# Designing a minibinder for a Sphingobacteriaceae DNA-binding NtrC family response regulator

Target sequence: MNAAFDKKIFIVDDDPFLTAMLEQILMEIGFTNLDLFADGKSCIQNIHQKPEIIFLDYQMEEMNGLDVLKKIKENSPETAVIFTTALEDLSIAMQSITHGSCDFLLKKNISRKEVESILSEILN

Starting binder: MTEEEFERLYRAAARVALRFLRDNPSRELAEEALELFDEIGDGNFEDYREDFVEKIEEILRENQ

Predicted starting complex, target first:
Amino acid sequence: MNAAFDKKIFIVDDDPFLTAMLEQILMEIGFTNLDLFADGKSCIQNIHQKPEIIFLDYQMEEMNGLDVLKKIKENSPETAVIFTTALEDLSIAMQSITHGSCDFLLKKNISRKEVESILSEILN
Amino acid sequence: MTEEEFERLYRAAARVALRFLRDNPSRELAEEALELFDEIGDGNFEDYREDFVEKIEEILRENQ
């Protein structure tokens, strides 16, 4: 875990409250290399940085998260993508897995414990 | 798709589905979860399916 704290993490969501909350949680865990993006296009423009992990909002105004996921995997297949969403839909969650996300997190369940649990699975 | 890739998908799909089911236990959701799980695989990972079903039933029993 300590060696992983330098890993680059992107947080992609057009809701600044959500991105600030995730940033704070990740900083409290110990991560220092965080970049925040308000849309899928800016995330994709920066994918050459090869982030280790992306927290990706499923519903964004210009592109839905699955389209962004596909572009992320085309450009950086090793990047672990975790979808976040307010939509409580099992079919959407399972569909994201089949398109290559490593996990799925409901925005109502975001907490240090949940984020740590997900990161332990990915980084371990 | 390789066997390692299928295994990764099964584990991720099961983890996500069980999380949803623990949050809102119902036989209807359990049946949907199993159907979606089966769509990901093609029967090659029966041991994972049996484990998944056992965990589903445990959740349903705990919430009766």

All structures and binding changes here are computational predictions, not laboratory observations.

## Step 1: L9H, R19Y, L29N, F37L

Problem: Binder Leu9, Leu29 and Phe37 meet target Ile97, Leu90 and, faintly, Met94. Binder Arg19 forms a salt bridge with target Asp103 and a hydrogen bond to Phe104's backbone. True or false: these mutations would favor binding.

Solution: False; predicted binding falls sharply, with no reliable pose. Losing the salt bridge and making hydrophobic contacts polar could both contribute.

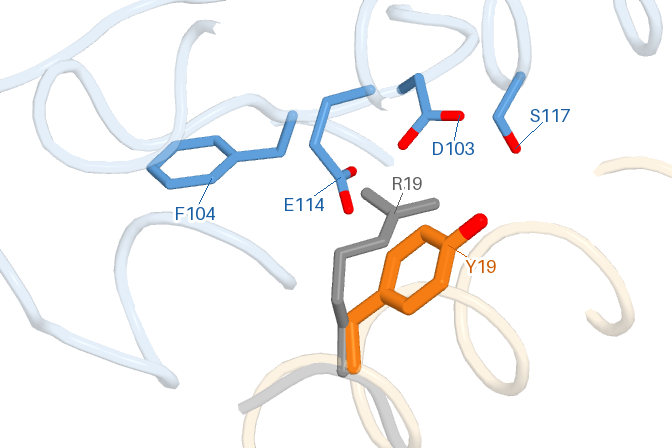
R19Y overlaid on the earlier pose near target Asp103 and Phe104, with the old side chain gray, the new one orange and target residues blue. In every panel, a dashed line is a polar contact in that particular model; the text counts only contacts that most of the models share.

## Step 2: A33L

Problem: Binder Ala33, in helix 2, grazes target Leu90 and Met94. Can I order A33L without worrying about losing binding?

Solution: No, binding likely drops steeply. The model cannot place the binder convincingly, perhaps because leucine needs more room than this spot offers.

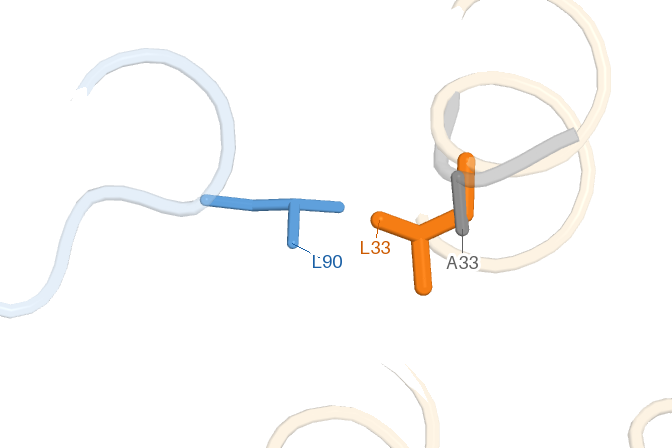
A33L overlaid on the earlier pose beside target Leu90.

## Step 3: A13P, R19E, F20L, L29K

Problem: Binder Ala13 touches target Met94, Arg19 pairs with target Asp103, and Phe20 and Leu29 share target Leu90. Does this variant improve binding?

Solution: No, it is a predicted regression, with an uncertain pose. Proline may distort helix 1 and glutamate may repel target Asp103, though neither is tested alone.

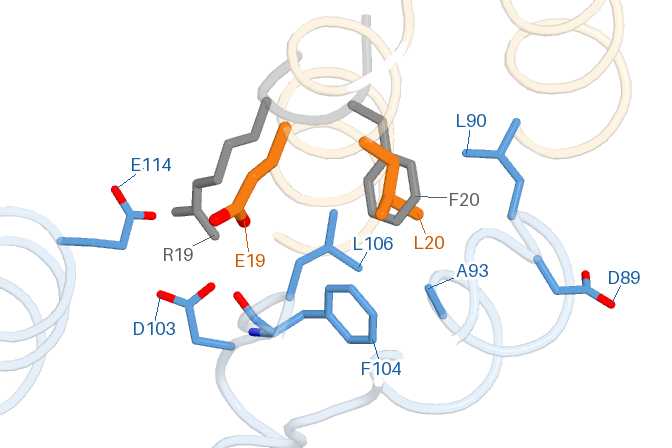
F20L and R19E near target Leu90, Asp103 and Phe104.

## Step 4: V16I, R19V, F20Q

Problem: Binder Val16, Arg19 and Phe20, all in helix 1, converge on target Phe104. I'm worried these mutations might wreck binding. Should I be?

Solution: Yes, binding is predicted to worsen greatly, and no trustworthy pose emerges. Removing a positive charge and an aromatic ring together may strip away the main anchors.

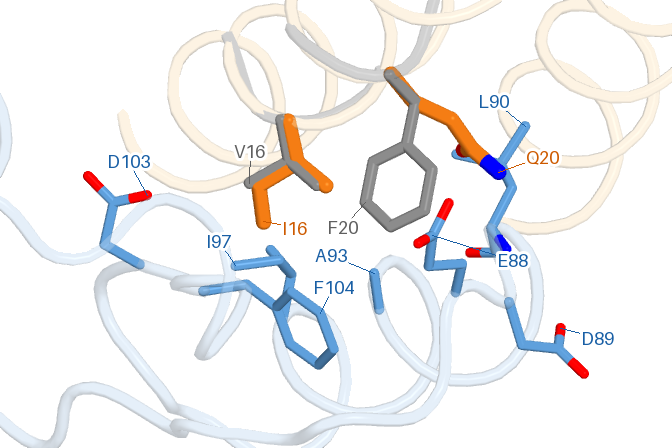
F20Q and V16I overlaid on the earlier pose near target Leu90, Ile97 and Phe104.

## Step 5: A33G, F37N, I40L

Problem: Binder Ala33 and Phe37 brush target Met94, while binder Ile40 rests against target Thr98. How should this variant rank against the working design?

Solution: Far below it in predicted binding, with no dependable placement. Glycine and asparagine both form helices poorly and may loosen helix 2.

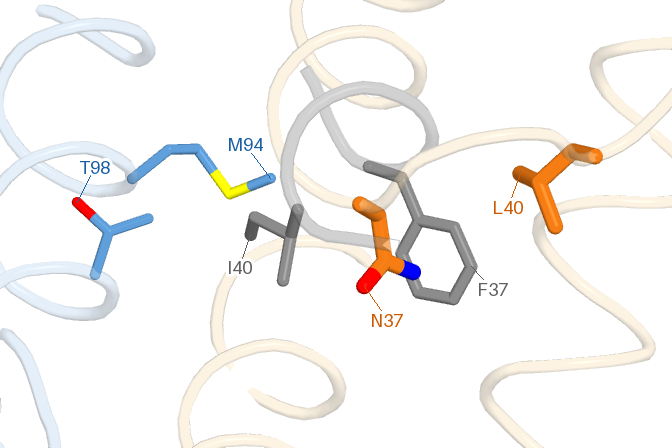
I40L and F37N overlaid on the earlier pose near target Met94 and Thr98.

## Step 6: F20L

Problem: Binder Phe20 nestles among target Glu88, Asp89, Leu90, Ala93, Phe104 and Leu106. True or false: F20L would favor binding.

Solution: False; it is predicted to strongly disfavor binding, leaving the pose unresolved. Leucine is still hydrophobic, so this patch probably needs the ring's size and flat shape.

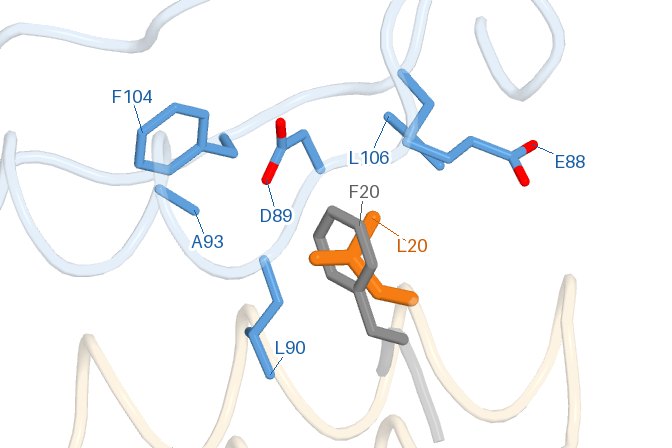
F20L among target Leu90, Ala93, Phe104 and Leu106.

## Step 7: A33W

Problem: Binder Ala33 sits at the fringe of target Leu90 and Met94. Can I order A33W without risking binding?

Solution: No, expect a large drop. As with leucine, no credible complex forms, suggesting that bulk here crowds the target or the binder's own helices.

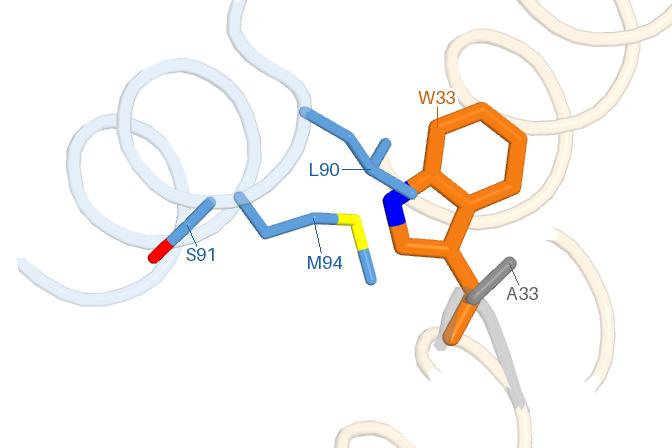
A33W overlaid on the earlier pose near target Leu90, Ser91 and Met94.

## Step 8: A12F, R15E, F20Y, L29A

Problem: Binder Ala12 touches target Ile97, and Phe20 and Leu29 meet target Leu90. Binder Arg15 bridges target Asp103 and Glu121 and hydrogen-bonds to Cys102's backbone. Is this variant an improvement?

Solution: No, it is a large predicted regression without a settled pose. Glutamate facing two target acids is one plausible cause among several.

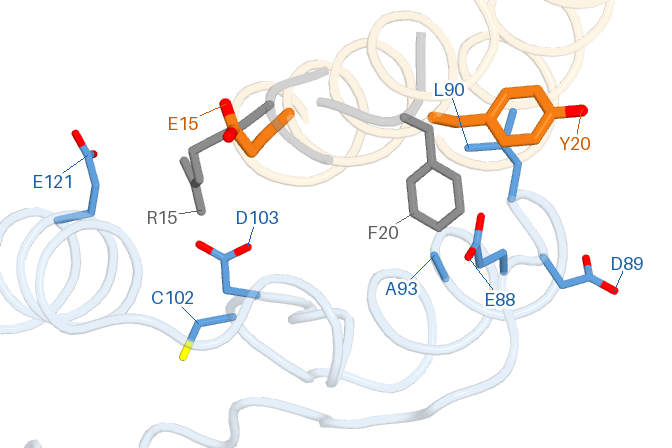
F20Y and R15E overlaid on the earlier pose near target Leu90, Asp103 and Glu121.

## Step 9: V16Y, L36P, I40H

Problem: Binder Val16 contacts target Ile97 and Phe104, Leu36 covers target Leu90, Ser91 and Met94, and Ile40 meets target Thr98. Should I worry about these mutations?

Solution: Yes, predicted binding is much worse, and the docking is uncertain. Tyrosine may overfill valine's space, while proline may kink helix 2.

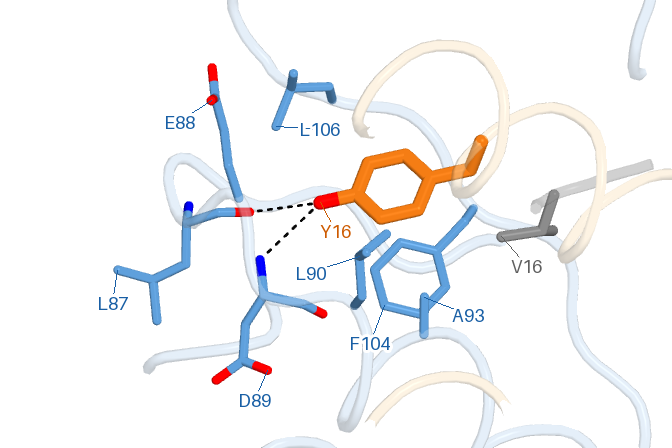
V16Y near target Leu90, Ala93 and Phe104.

## Step 10: L9F, R15Y, R19T

Problem: Binder Leu9 lies against target Ile97, and binder Arg15 and Arg19 both pair with target Asp103. Where should this variant rank?

Solution: Far below the working design in predicted binding. No reliable pose remains, plausibly because neutral side chains cannot replace the arginines' salt bridges.

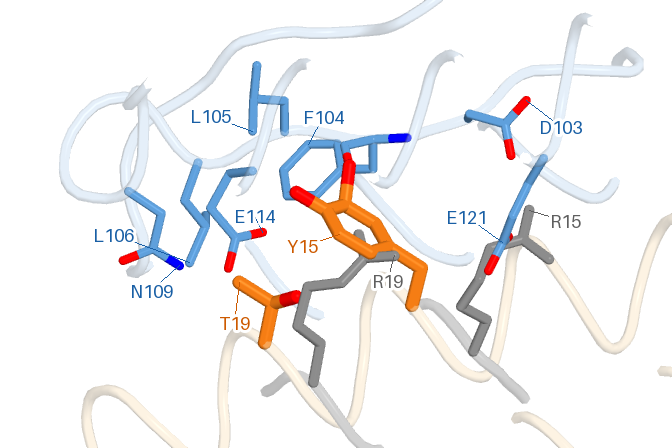
R15Y and R19T near target Asp103, Phe104 and Glu121.

## Step 11: D23N

Problem: Binder Asp23 forms a salt bridge with target Lys108 but also sits near target Glu88, another acid. True or false: D23N would favor binding.

Solution: True, by prediction, and D23N joins the working design. Asn23 rests against target Lys108, and binder Arg11 gains a salt bridge to target Glu121. Relieving the repulsion from Glu88 apparently outweighs the lost charge pair.

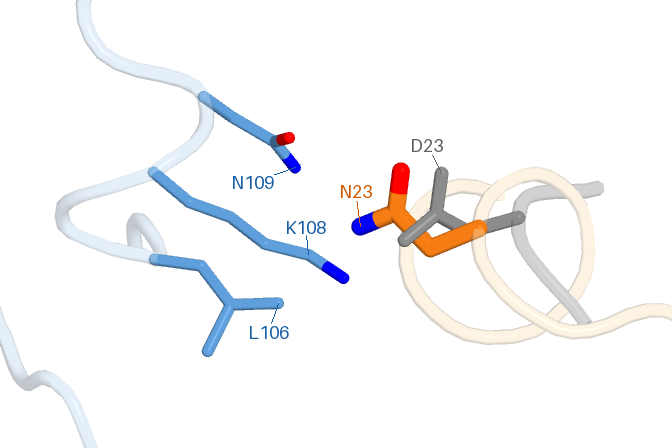
D23N near target Leu106, Lys108 and Asn109.

## Step 12: L9M, R27P, I40M

Problem: Binder Leu9 and Ile40 touch target Ile97 and Thr98 respectively, while binder Arg27 has no lasting target contact. Can I order this variant without losing binding?

Solution: Yes, predicted binding improves, and all three mutations carry forward. Both methionines meet target Thr98, binder Arg15 lies against target Glu121, and Pro27 makes no steady contact. Flexible methionines may fit this edge better, or proline may steady the start of helix 2; their contributions are not separated.

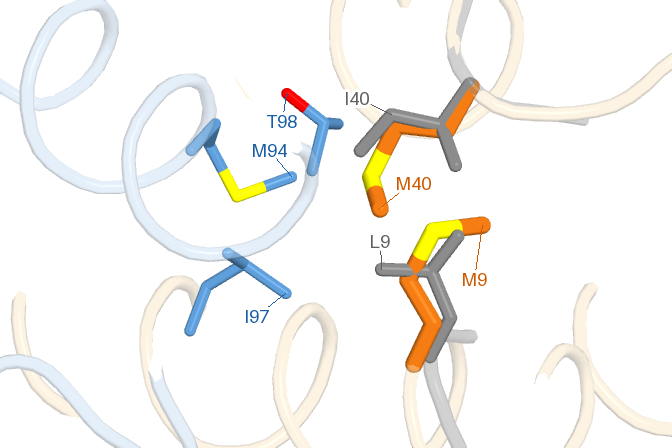
I40M and L9M near target Met94, Ile97 and Thr98.

## Step 13: L36F

Problem: Binder Leu36 spans target Leu90, Ser91 and Met94. Does L36F improve binding?

Solution: No, it is a predicted regression. Phe36 keeps target Met94 and reaches Thr98 but leaves Leu90 and Ser91. Binder Val16 also replaces Ala13 against Met94. The larger ring seems to disturb a fit that suits leucine.

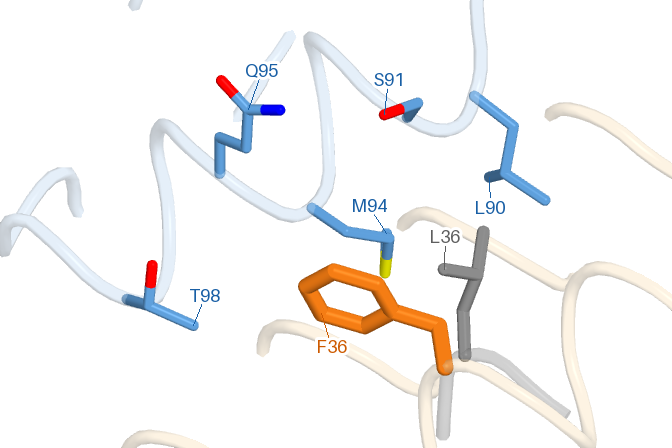
L36F near target Leu90, Ser91, Met94 and Thr98.

## Step 14: E3I

Problem: Binder Glu3, early in helix 1, has no steady target contact. Should I worry that E3I might wreck binding?

Solution: No, predicted binding is about the same, and the mutation is not kept here. Ile3 also stays clear of the target, which probably explains the indifference.

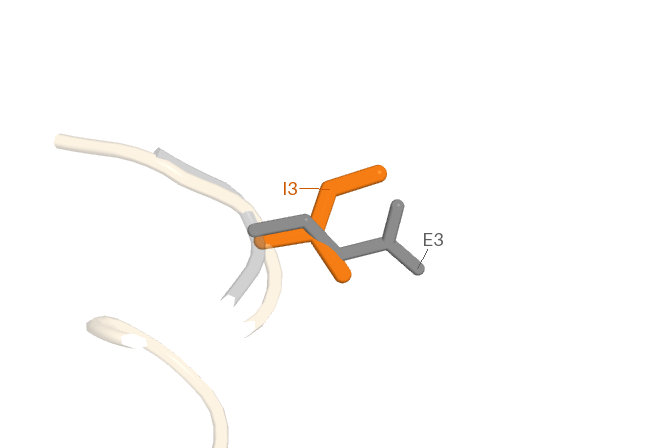
E3I, with no target residue close enough to draw.

## Step 15: R19N, N23F, L29W, E32T

Problem: Binder Arg19 now bridges target Asp103 and Glu114, and Asn23 touches target Lys108 and hydrogen-bonds to Asn109. Binder Leu29 and Glu32 flank target Leu90. How should this variant rank?

Solution: Far below the working design in predicted binding, with no convincing pose. Lost polar bonds and added aromatic bulk could each be responsible.

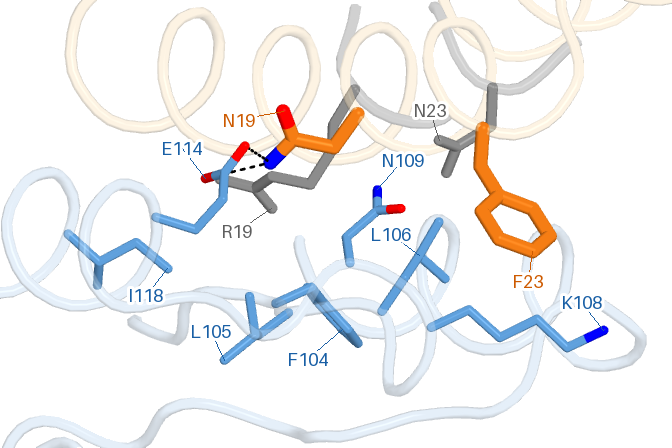
R19N and N23F near target Phe104, Lys108, Asn109 and Glu114.

## Step 16: E58R

Problem: Binder Glu58, in helix 3, makes no lasting target contact. True or false: E58R would favor binding.

Solution: False; predicted binding is essentially unaffected, and Glu58 stays. Arg58 finds no target partner, so positive charge seems of little use this far from the target's acids.

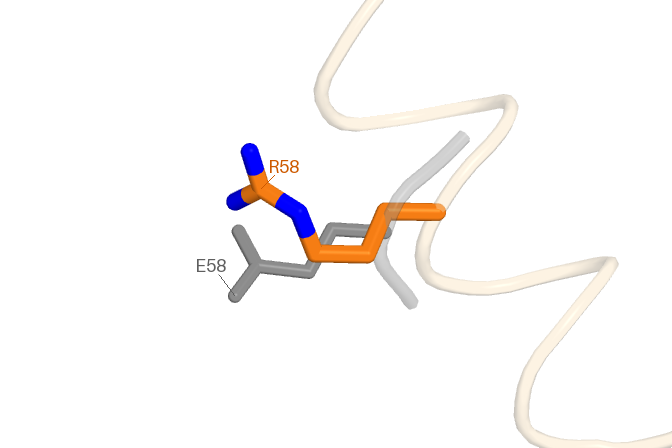
E58R, with no target residue near enough to show.

## Step 17: V16Q

Problem: Binder Val16 sits against target Ile97, Asp103 and Phe104. Can I order V16Q without risking binding?

Solution: No, expect a steep drop. The model finds no dependable pose, probably because a longer, polar side chain suits this tight hydrophobic spot poorly.

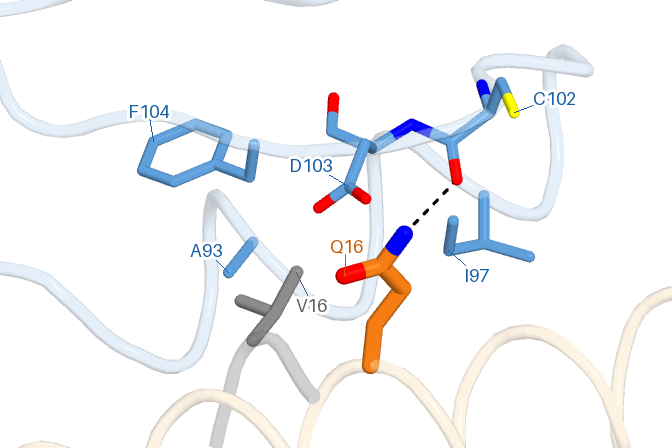
V16Q near target Ile97, Asp103 and Phe104.

## Step 18: E3I, E7K, A17S, F52L

Problem: Binder Ala17 skims target Leu90 and Met94, while binder Glu3, Glu7 and Phe52 lack steady target contacts. Is this variant an improvement?

Solution: Yes, a predicted improvement, and all four mutations enter the working design. Ser17 skims the same residues, the others remain out of contact, and binder Val16 loses touch with target Asp103. The contacts do not explain the gain. E3I alone made little difference, so the other mutations or their combination presumably matter.

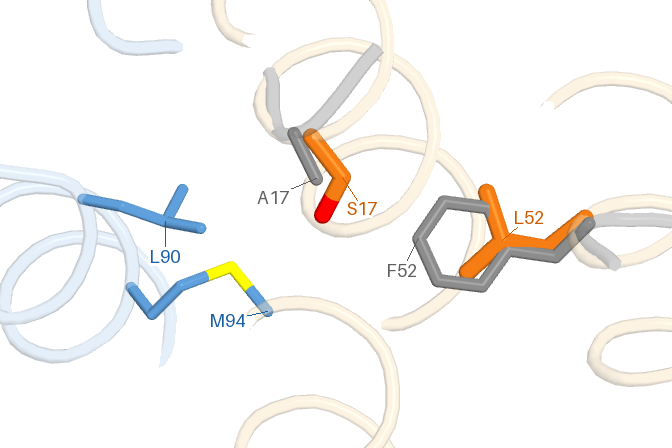
A17S and F52L, with target Leu90 and Met94.

## Step 19: L29Y

Problem: Binder Leu29, in helix 2, leans on target Leu90. Should I worry about L29Y?

Solution: Yes, binding is predicted to worsen, so Leu29 stays. Tyr29 still touches target Leu90, but binder Met40 shifts from target Ile97 to Thr98. The bigger ring may nudge helix 2 out of position.

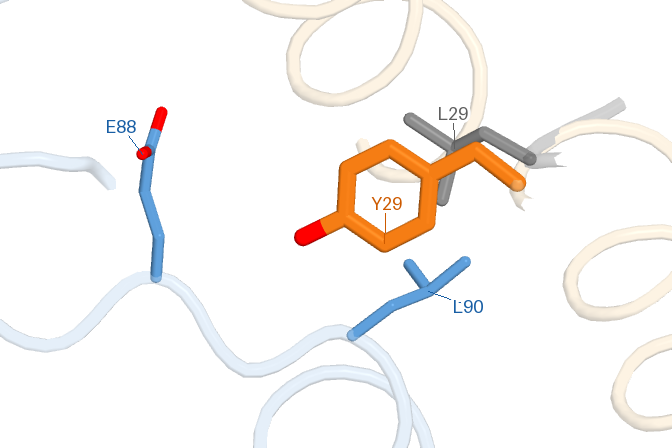
L29Y near target Glu88 and Leu90.

## The final design

The best design comes from step 18 and carries E3I, E7K, L9M, A17S, D23N, R27P, I40M and F52L. Its predicted binding is far better than the starting binder's, and its interface is modelled with confidence.

Final binder: MTIEEFKRMYRAAARVSLRFLRNNPSPELAEEALELFDEMGDGNFEDYREDLVEKIEEILRENQ

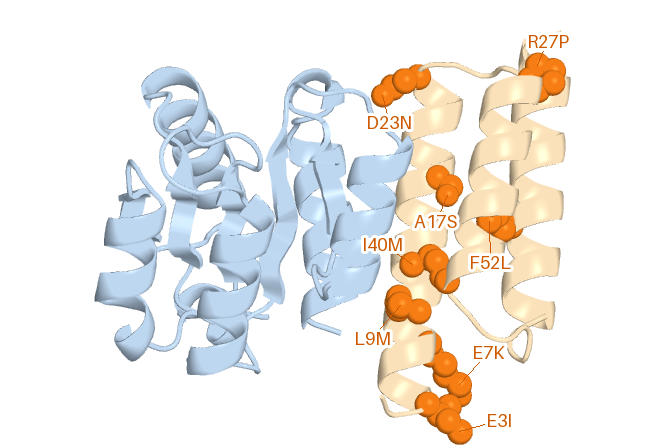
The final complex, with the target pale blue, the binder pale orange and side chains that differ from the start as orange spheres.

## What this target wants

The predictions favor a closely fitted hydrophobic face. Binder helix 1 supplies Phe20 for the patch around target Leu90, Ala93, Phe104 and Leu106, compact Val16 for Ile97 and Phe104, and small Ala12 and Ala13 for Ile97 and Met94. Helix 2 adds aliphatic side chains: Leu29 and Leu36 around target Leu90, and Met40 against Ile97.

Alongside, they favor binder Arg15 and Arg19, which pair with target Asp103, Glu121 and Glu114 and bond to the target backbone, although neither is mutated alone. At binder position 23, neutral asparagine is preferred to aspartate and hydrogen-bonds to target Asn109.

In the binder, the predictions argue against shrinking Phe20, putting glutamine at position 16, enlarging Ala33, or making Leu29 or Leu36 aromatic. Variants that replace either arginine or put proline in the middle of a contact helix also fare poorly, though always in combination with other mutations.